Engineer: A lone tyrosine stands among the mostly nonpolar helix and strand residues of this site, on an oxidoreductase from Alphaproteobacteria.

The target sequence, possibly one domain of the protein, is: MVDHLRQADDAVLINVTSGLAFVPMPKAATYSATKAAIHSYTVSLRKLLADQVEVIELAPPGVQTELTPGQSHREGYMPLYDFITESMAQFAQDPTPEEVLVENVKPLRHAEKDGSFDQKLEMIASR

The binder is a nanobody, numbered sequentially along its chain, and starts as: QVQLQESGGGLVQAGGSLRLSCAASGNISSYFFEGWYRQAPGKEREFVASIILNYPPVYADSVKGRFTISRDNAKNTVYLQMNSLKPEDTAVYYCAVVPIDGYNPYHLYLYWGQGTQVTVSS

The two are predicted to dock like this:
């Protein structure tokens, strides 16, 4: 996979993480841990492939989809259409941001930097 | 492997029409996103139009009402019909697609076409 991408000038690898990579959900601990691992892996890949393949992290918030039962109508989840629209608009930027973040995910993505990690963790843990 | 081939660009007078085509190779039957972007000399690339899953198409304000995006599933091709063209529409037009890869929750691929030049003379 990676070697194939290194030979293609017209492909971008998008690694899909989550806001939960940055502030975990205790009731979804394995999912959160998996997304944190993908974030760490993406950071390494970007360094290793810097001159060959563009590597972008896409970190969704909760997104309403029909691909997961019950997710298309969850309150507080962002509609899939809105998520794709806001995310793909950022690919117009040159260069594309290394992390493509919709506004709804930024509170989680930046929680540690902003000093709100414990607050966000408590909020997510009550769910 | 996915390769995209744009065609249909060219020189046209203001007020004219062009239809761009983006044909995808490979075993792709469905997409999260299919879209067109454009970049004029000295400007940032900008979004033009997209089809997202089965939702109604989205258009940039600057082209709404003049451009129409559509898909031919049998030919695995997305089209951009451009009517009432203006000199400001002069740009290289790129198609981009994000295929659905089954139940792979970990990564997606964005594929860019090589671009097709559209030149609208006044």
């Amino acid at each position: 996979m990676v070697d194939h991408l290194r030979q293609a000038d017209d492909a971008v690898l998008i690694n899909v993480t989550s806001g939960l990579a940055f502030v975990p959900m205790p009731k979804a601990a394995t999912y959160s841990a998996t997304k944190a691992a993908i974030h760490s892996y993406t950071v390494s890949l970007r360094k290793l492939l810097a001159d060959q393949v563009e590597v972008i992290e896409l970190a969704p918030p909760g997104v309403q989809t029909e691909l997961t039962p019950g997710q298309s109508h969850r309150e507080g989840y962002m509609p899939l259409y809105d998520f794709i629209t806001e995310s793909m608009a950022q690919f117009a930027q040159d260069p594309t941001p290394e992390e493509v973040l919709v506004e709804n995910v930024k509170p989680l993505r930046h929680a540690e930097k902003d000093g709100s990690f414990d607050q966000k963790l408590e909020m997510i843990a009550s769910r | 492997q996915v390769q995209l081939q744009e065609s249909g660009g060219g020189l046209v007078q203001a007020g004219g029409s062009l239809r761009l085509s983006c044909a995808a190779s490979g075993n792709i039957s469905s997409y999260f996103f299919e879209g067109w972007y454009r970049q004029a000399p000295g400007k940032e690339r900008e979004f033009v139009a997209s089809i997202i899953l089965n939702y109604p198409p989205v258009y940039a304000d600057s082209v709404k009402g003049r451009f129409t995006i559509s898909r031919d599933n049998a030919k695995n091709t997305v089209y951009l019909q451009m009517n009432s063209l203006k000199p400001e529409d002069t740009a290289v037009y790129y198609c981009a697609v994000v295929p659905i890869d089954g139940y792979n929750p970990y990564h997606l691929y964005l594929y860019w076409g090589q671009g097709t030049q559209v030149t609208v003379s006044s």

Analyst: All structures and binding effects here are computed rather than measured. In the starting model, the binder's CDR3 pairs backbone to backbone with a target strand, while CDR1 and CDR2 meet the helix bearing that tyrosine, Y81.

Engineer: The first trial is Y55R in CDR2, where the binder's tyrosine rests against target Y81. What happens?

Analyst: The swap is predicted to improve binding and enters the parent sequence, the best design so far. Arginine also lies against Y81, so the contacts do not explain the gain.

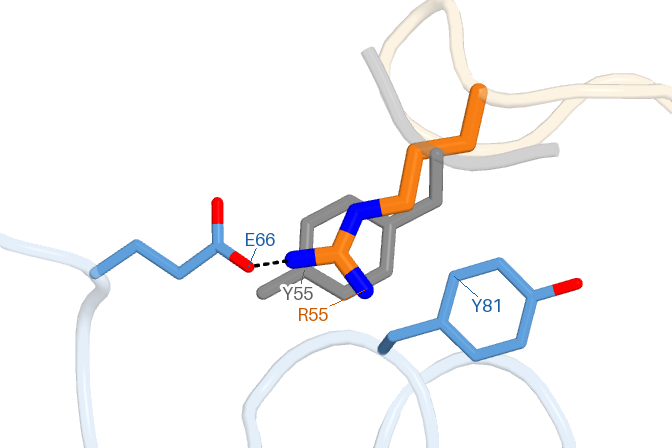
Y55R near target E66 and Y81, with the old side chain gray, the new one orange and target residues blue. The close-ups each come from a single predicted structure, whose polar contacts are dashed; some don't hold up in repeat predictions, and the text doesn't count them.

Engineer: What about Y111R in CDR3, where the tyrosine touches target A11?

Analyst: It is disfavored by the calculation, so Y111 stays. Arginine still reaches A11, but an aromatic ring may suit that small nonpolar residue better.

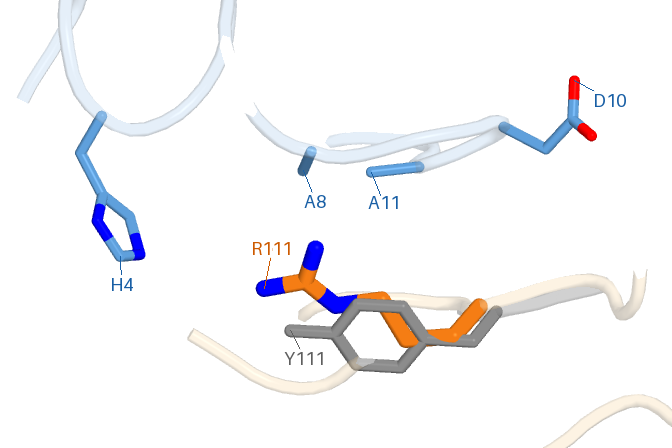
Y111R beside target H4, A8, D10 and A11.

Engineer: And R55F, replacing the arginine that lies against target Y81?

Analyst: That is expected to be a weaker binder, and R55 remains. Phenylalanine meets Y81, but binder H107 loses a hydrogen bond to target N15. With both aromatics trailing arginine, position 55 may prefer a flexible, charged side chain.

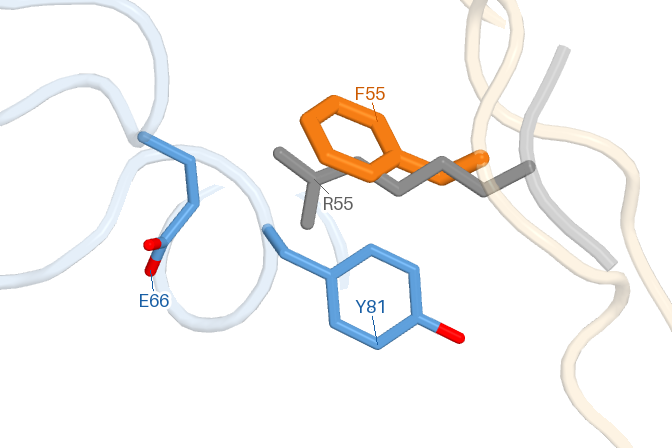
R55F with target E66 and Y81.

Engineer: In CDR3, H107 touches target M1 and L13 and hydrogen-bonds to N15. How does H107Q fare?

Analyst: It is favored by the calculation and carried forward. Glutamine keeps the L13 contact and the N15 bond while leaving M1, which offers no clear reason for the improvement.

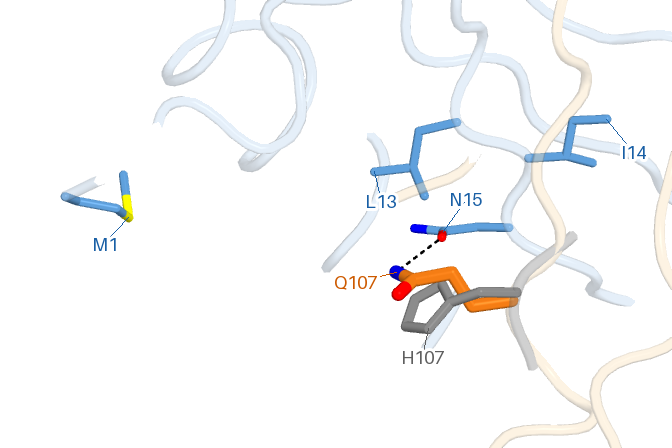
H107Q among target M1, L13, I14 and N15.

Engineer: L110 in CDR3 pairs with the backbone of target V12 and nestles among V12, M88 and F91. What does L110T do?

Analyst: It is predicted to impair binding severely, so leucine stays. No reliable bound arrangement emerges. Threonine is probably too short and polar for this hydrophobic patch between strand and helix.

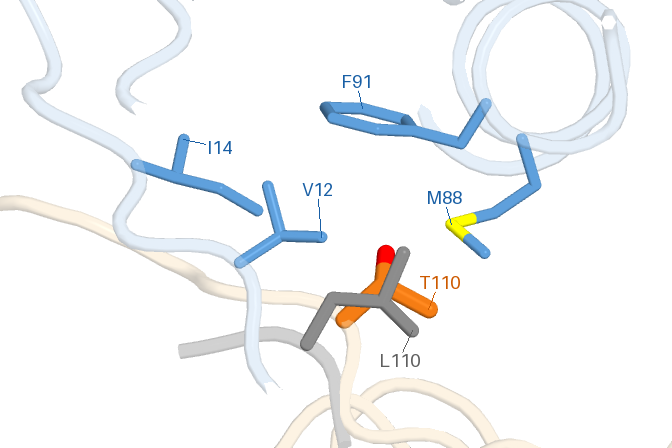
L110T laid onto the earlier design's pose, with target V12, I14, M88 and F91.

Engineer: What of I52V in CDR2, where isoleucine contacts target Y81, I84 and T85?

Analyst: Predicted binding is essentially unchanged, and the parent sequence keeps I52. Valine retains Y81 and I84 but loses T85. Elsewhere, binder Y37 gains a hydrogen bond to the target's M88 backbone and binder Y109 reaches target M1, perhaps compensating.

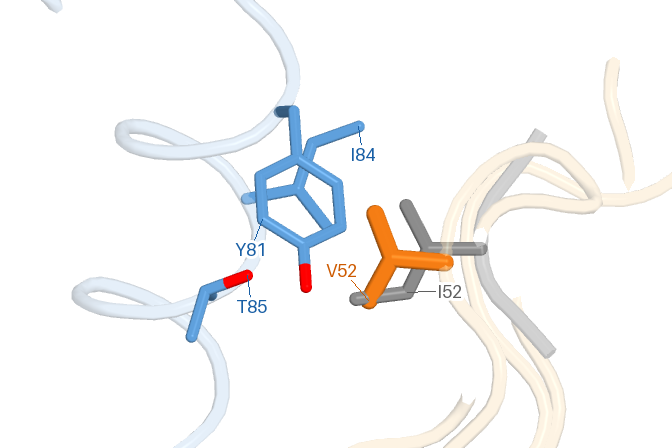
I52V against target Y81, I84 and T85.

Engineer: Its neighbor L53 sits against target L80 and I84. How does L53R turn out?

Analyst: The variant is expected to be a weaker binder and is set aside. Arginine only grazes target L67, so the likely cost is the lost nonpolar contact with the helix.

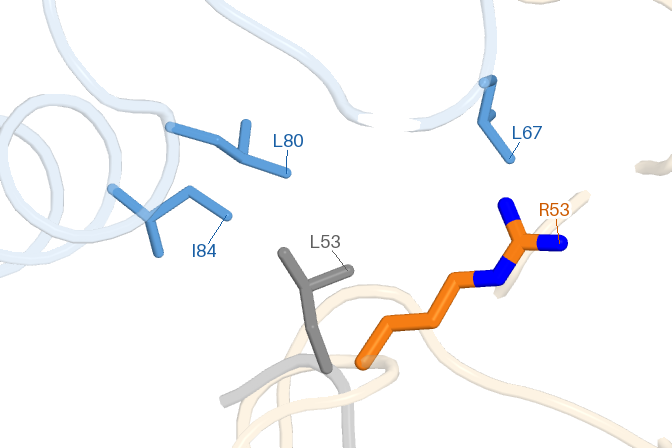
L53R with target L67, L80 and I84.

Engineer: Binder Q107 touches target L13 and hydrogen-bonds to N15. What about Q107R?

Analyst: The calculation has no real preference, and Q107 stays. Arginine makes the same contacts, suggesting that different long polar side chains can serve here.

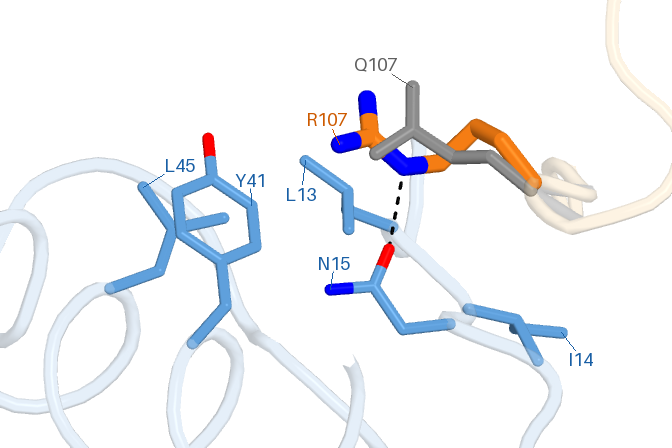
Q107R near target L13, I14, N15, Y41 and L45.

Engineer: And Y109K in CDR3, where the tyrosine leans on target L13?

Analyst: Predicted binding stays about level, so Y109 is retained. Lysine touches target A11 and L13 and forms a salt bridge with D9, but binder W112 loses its backbone hydrogen bond to target D10. The gain and loss may cancel.

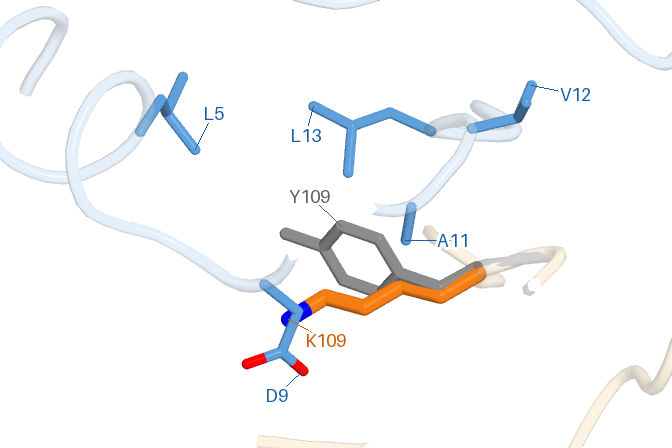
Y109K among target L5, D9, A11, V12 and L13.

Engineer: The next trial is V58N/Y106D. V58 in CDR2 just brushes target Y81, while Y106 in CDR3 pairs with the backbone of target V16 and contacts K35 and I38. What is the result?

Analyst: The pair is predicted to improve binding, and both swaps join the parent sequence. N58 hydrogen-bonds to Y81. D106 keeps the V16 bond and I38 contact and forms a salt bridge with K35. Either new polar interaction could help, and this trial cannot separate them.

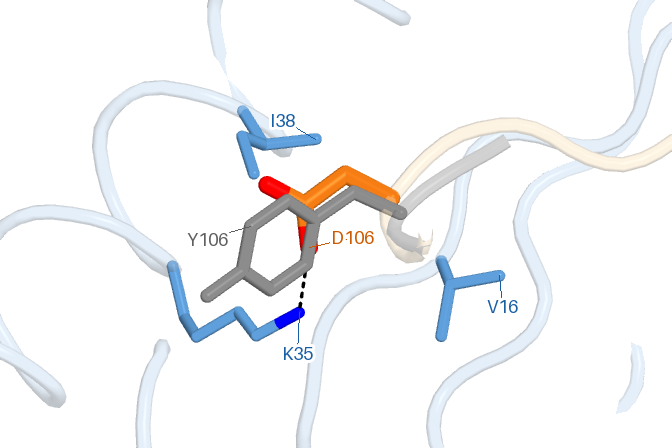
Y106D with target V16, K35 and I38.

Engineer: How about L108W/Y111M in CDR3? L108 pairs with the backbone of target I14 and touches I14 and V16, while Y111 rests on target A11.

Analyst: The combination is disfavored by the calculation, and neither swap is kept. Those contacts persist, tryptophan also reaches target L58, and binder Y37 hydrogen-bonds to the target's M88 backbone. Added contacts thus do not guarantee a better prediction. Either tryptophan's bulk or the missing ring at 111 might be responsible.

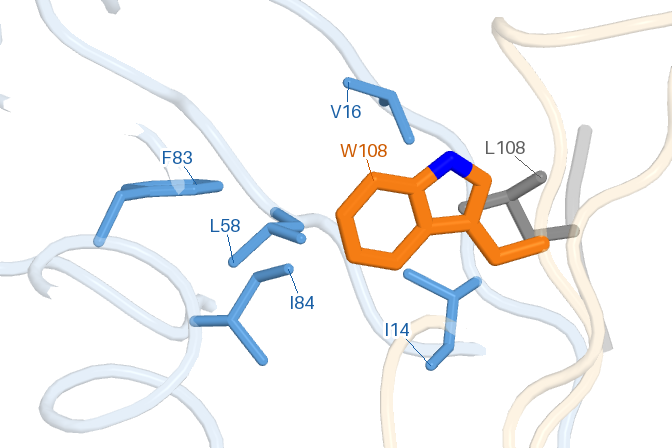
L108W among target I14, V16, L58, F83 and I84.

Engineer: F33 in CDR1 lies against target I84 and M88, and binder D106 engages target V16, K35 and I38. What follows from F33P/D106G?

Analyst: This is expected to be a far weaker binder and is dropped. It cannot be placed on the target with confidence. Proline removes an aromatic ring and constrains the backbone, while glycine removes a charge and loosens it, so either or both could be at fault.

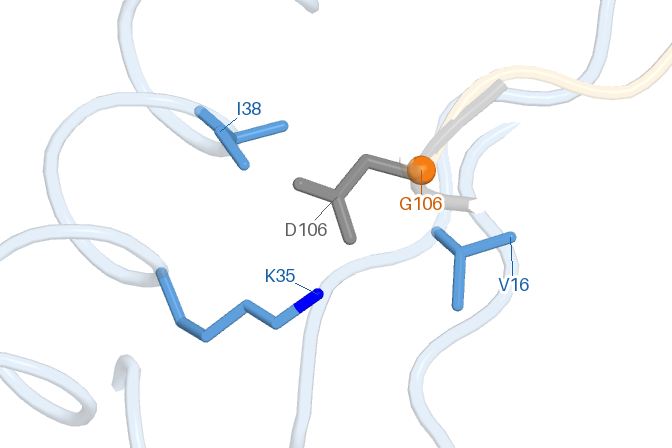
D106G with target V16, K35 and I38.

Engineer: What does Q107P do, given that glutamine contacts target L13 and bonds to N15?

Analyst: It is predicted to impair binding, so glutamine remains. Proline touches L13 but lacks the N15 bond, and neighboring D106 loses its backbone bond to target V16 and its contact with I38. Proline probably distorts the paired strand. That apparently outweighs a new salt bridge from binder R55 to target E66 and a hydrogen bond from binder Y37 to the target's M88 backbone.

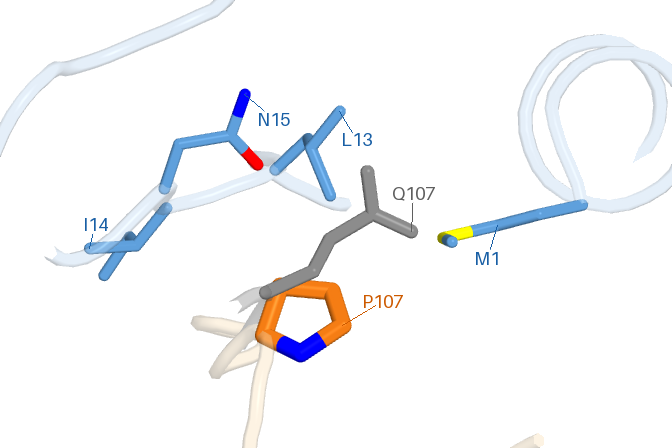
Q107P beside target M1, L13, I14 and N15.

Engineer: And L108D, at the leucine that pairs with target I14 and covers I14 and V16?

Analyst: It is strongly disfavored by the calculation, and L108 stays. There is no dependable model of the complex, but burying a negative charge against those nonpolar side chains is likely to be costly.

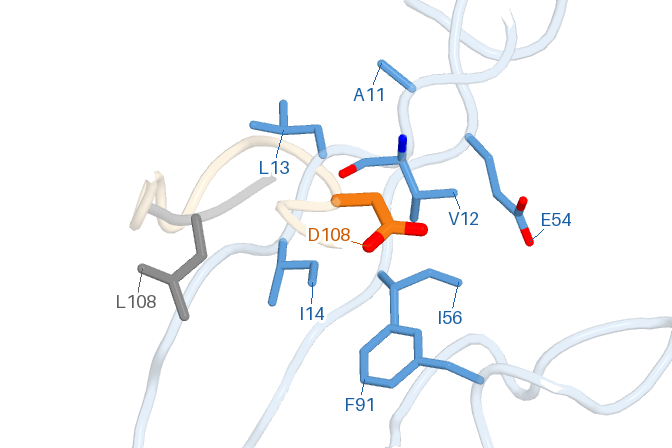
L108D laid onto the earlier design's pose, with target A11, V12, L13, I14, E54, I56 and F91.

Engineer: Binder D106 has its salt bridge to target K35, along with the V16 bond and I38 contact. What happens with D106Y?

Analyst: Predicted binding is about the same, and D106 is kept. Tyrosine preserves the V16 bond and I38 contact without the salt bridge. Since this reversal leaves N58 in place, V58N probably accounts for most of the gain from V58N/Y106D.

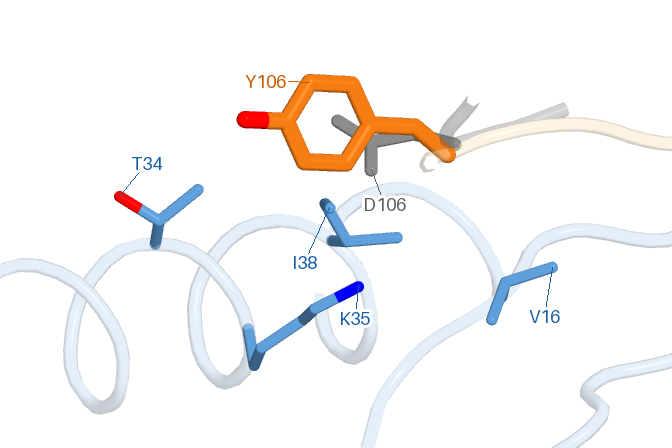
D106Y near target V16, T34, K35 and I38.

Engineer: Which design comes out best overall?

Analyst: The one carrying Y55R/V58N/Y106D/H107Q. It is expected to be a far stronger binder than the start, and its interface is modelled with confidence.

Its sequence is: QVQLQESGGGLVQAGGSLRLSCAASGNISSYFFEGWYRQAPGKEREFVASIILNRPPNYADSVKGRFTISRDNAKNTVYLQMNSLKPEDTAVYYCAVVPIDGYNPDQLYLYWGQGTQVTVSS

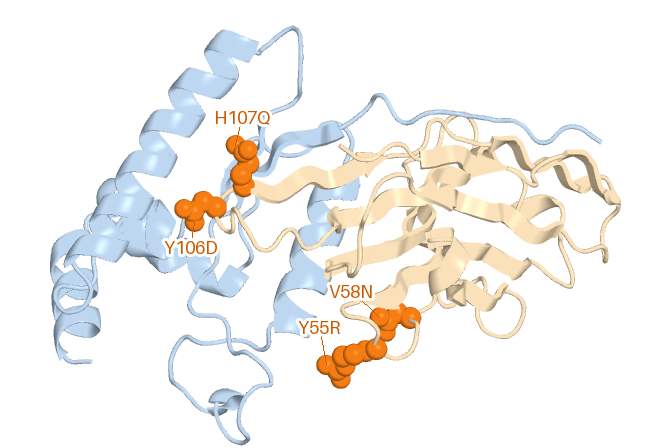
The whole final complex, with the target pale blue, the binder pale orange and side chains that differ from the start as orange spheres.

Engineer: So what does this target want from a binder?

Analyst: The predictions favor an extended CDR3 and adjoining framework, with binder positions 106, 108, 110 and 112 pairing with the backbone of target V16, I14, V12 and D10. Leucine suits 108 and 110, which face hydrophobic surface. Position 107 does best with glutamine or arginine bonding to target N15, and 111 with tyrosine. Positions 106 and 109 accept either tyrosine or a salt-bridging residue, with no clear benefit from the charge.

Along the target helix from L80 to A92, the favored design has nonpolar contacts from binder F32, F33, I52 and L53, with valine tolerated at 52. Around target Y81, the predictions prefer arginine at 55 to the aromatics tried, and probably a hydrogen-bonding asparagine at 58. They argue against charge at 53 or 108, a small polar residue at 110, arginine at 111 and proline within the paired strand.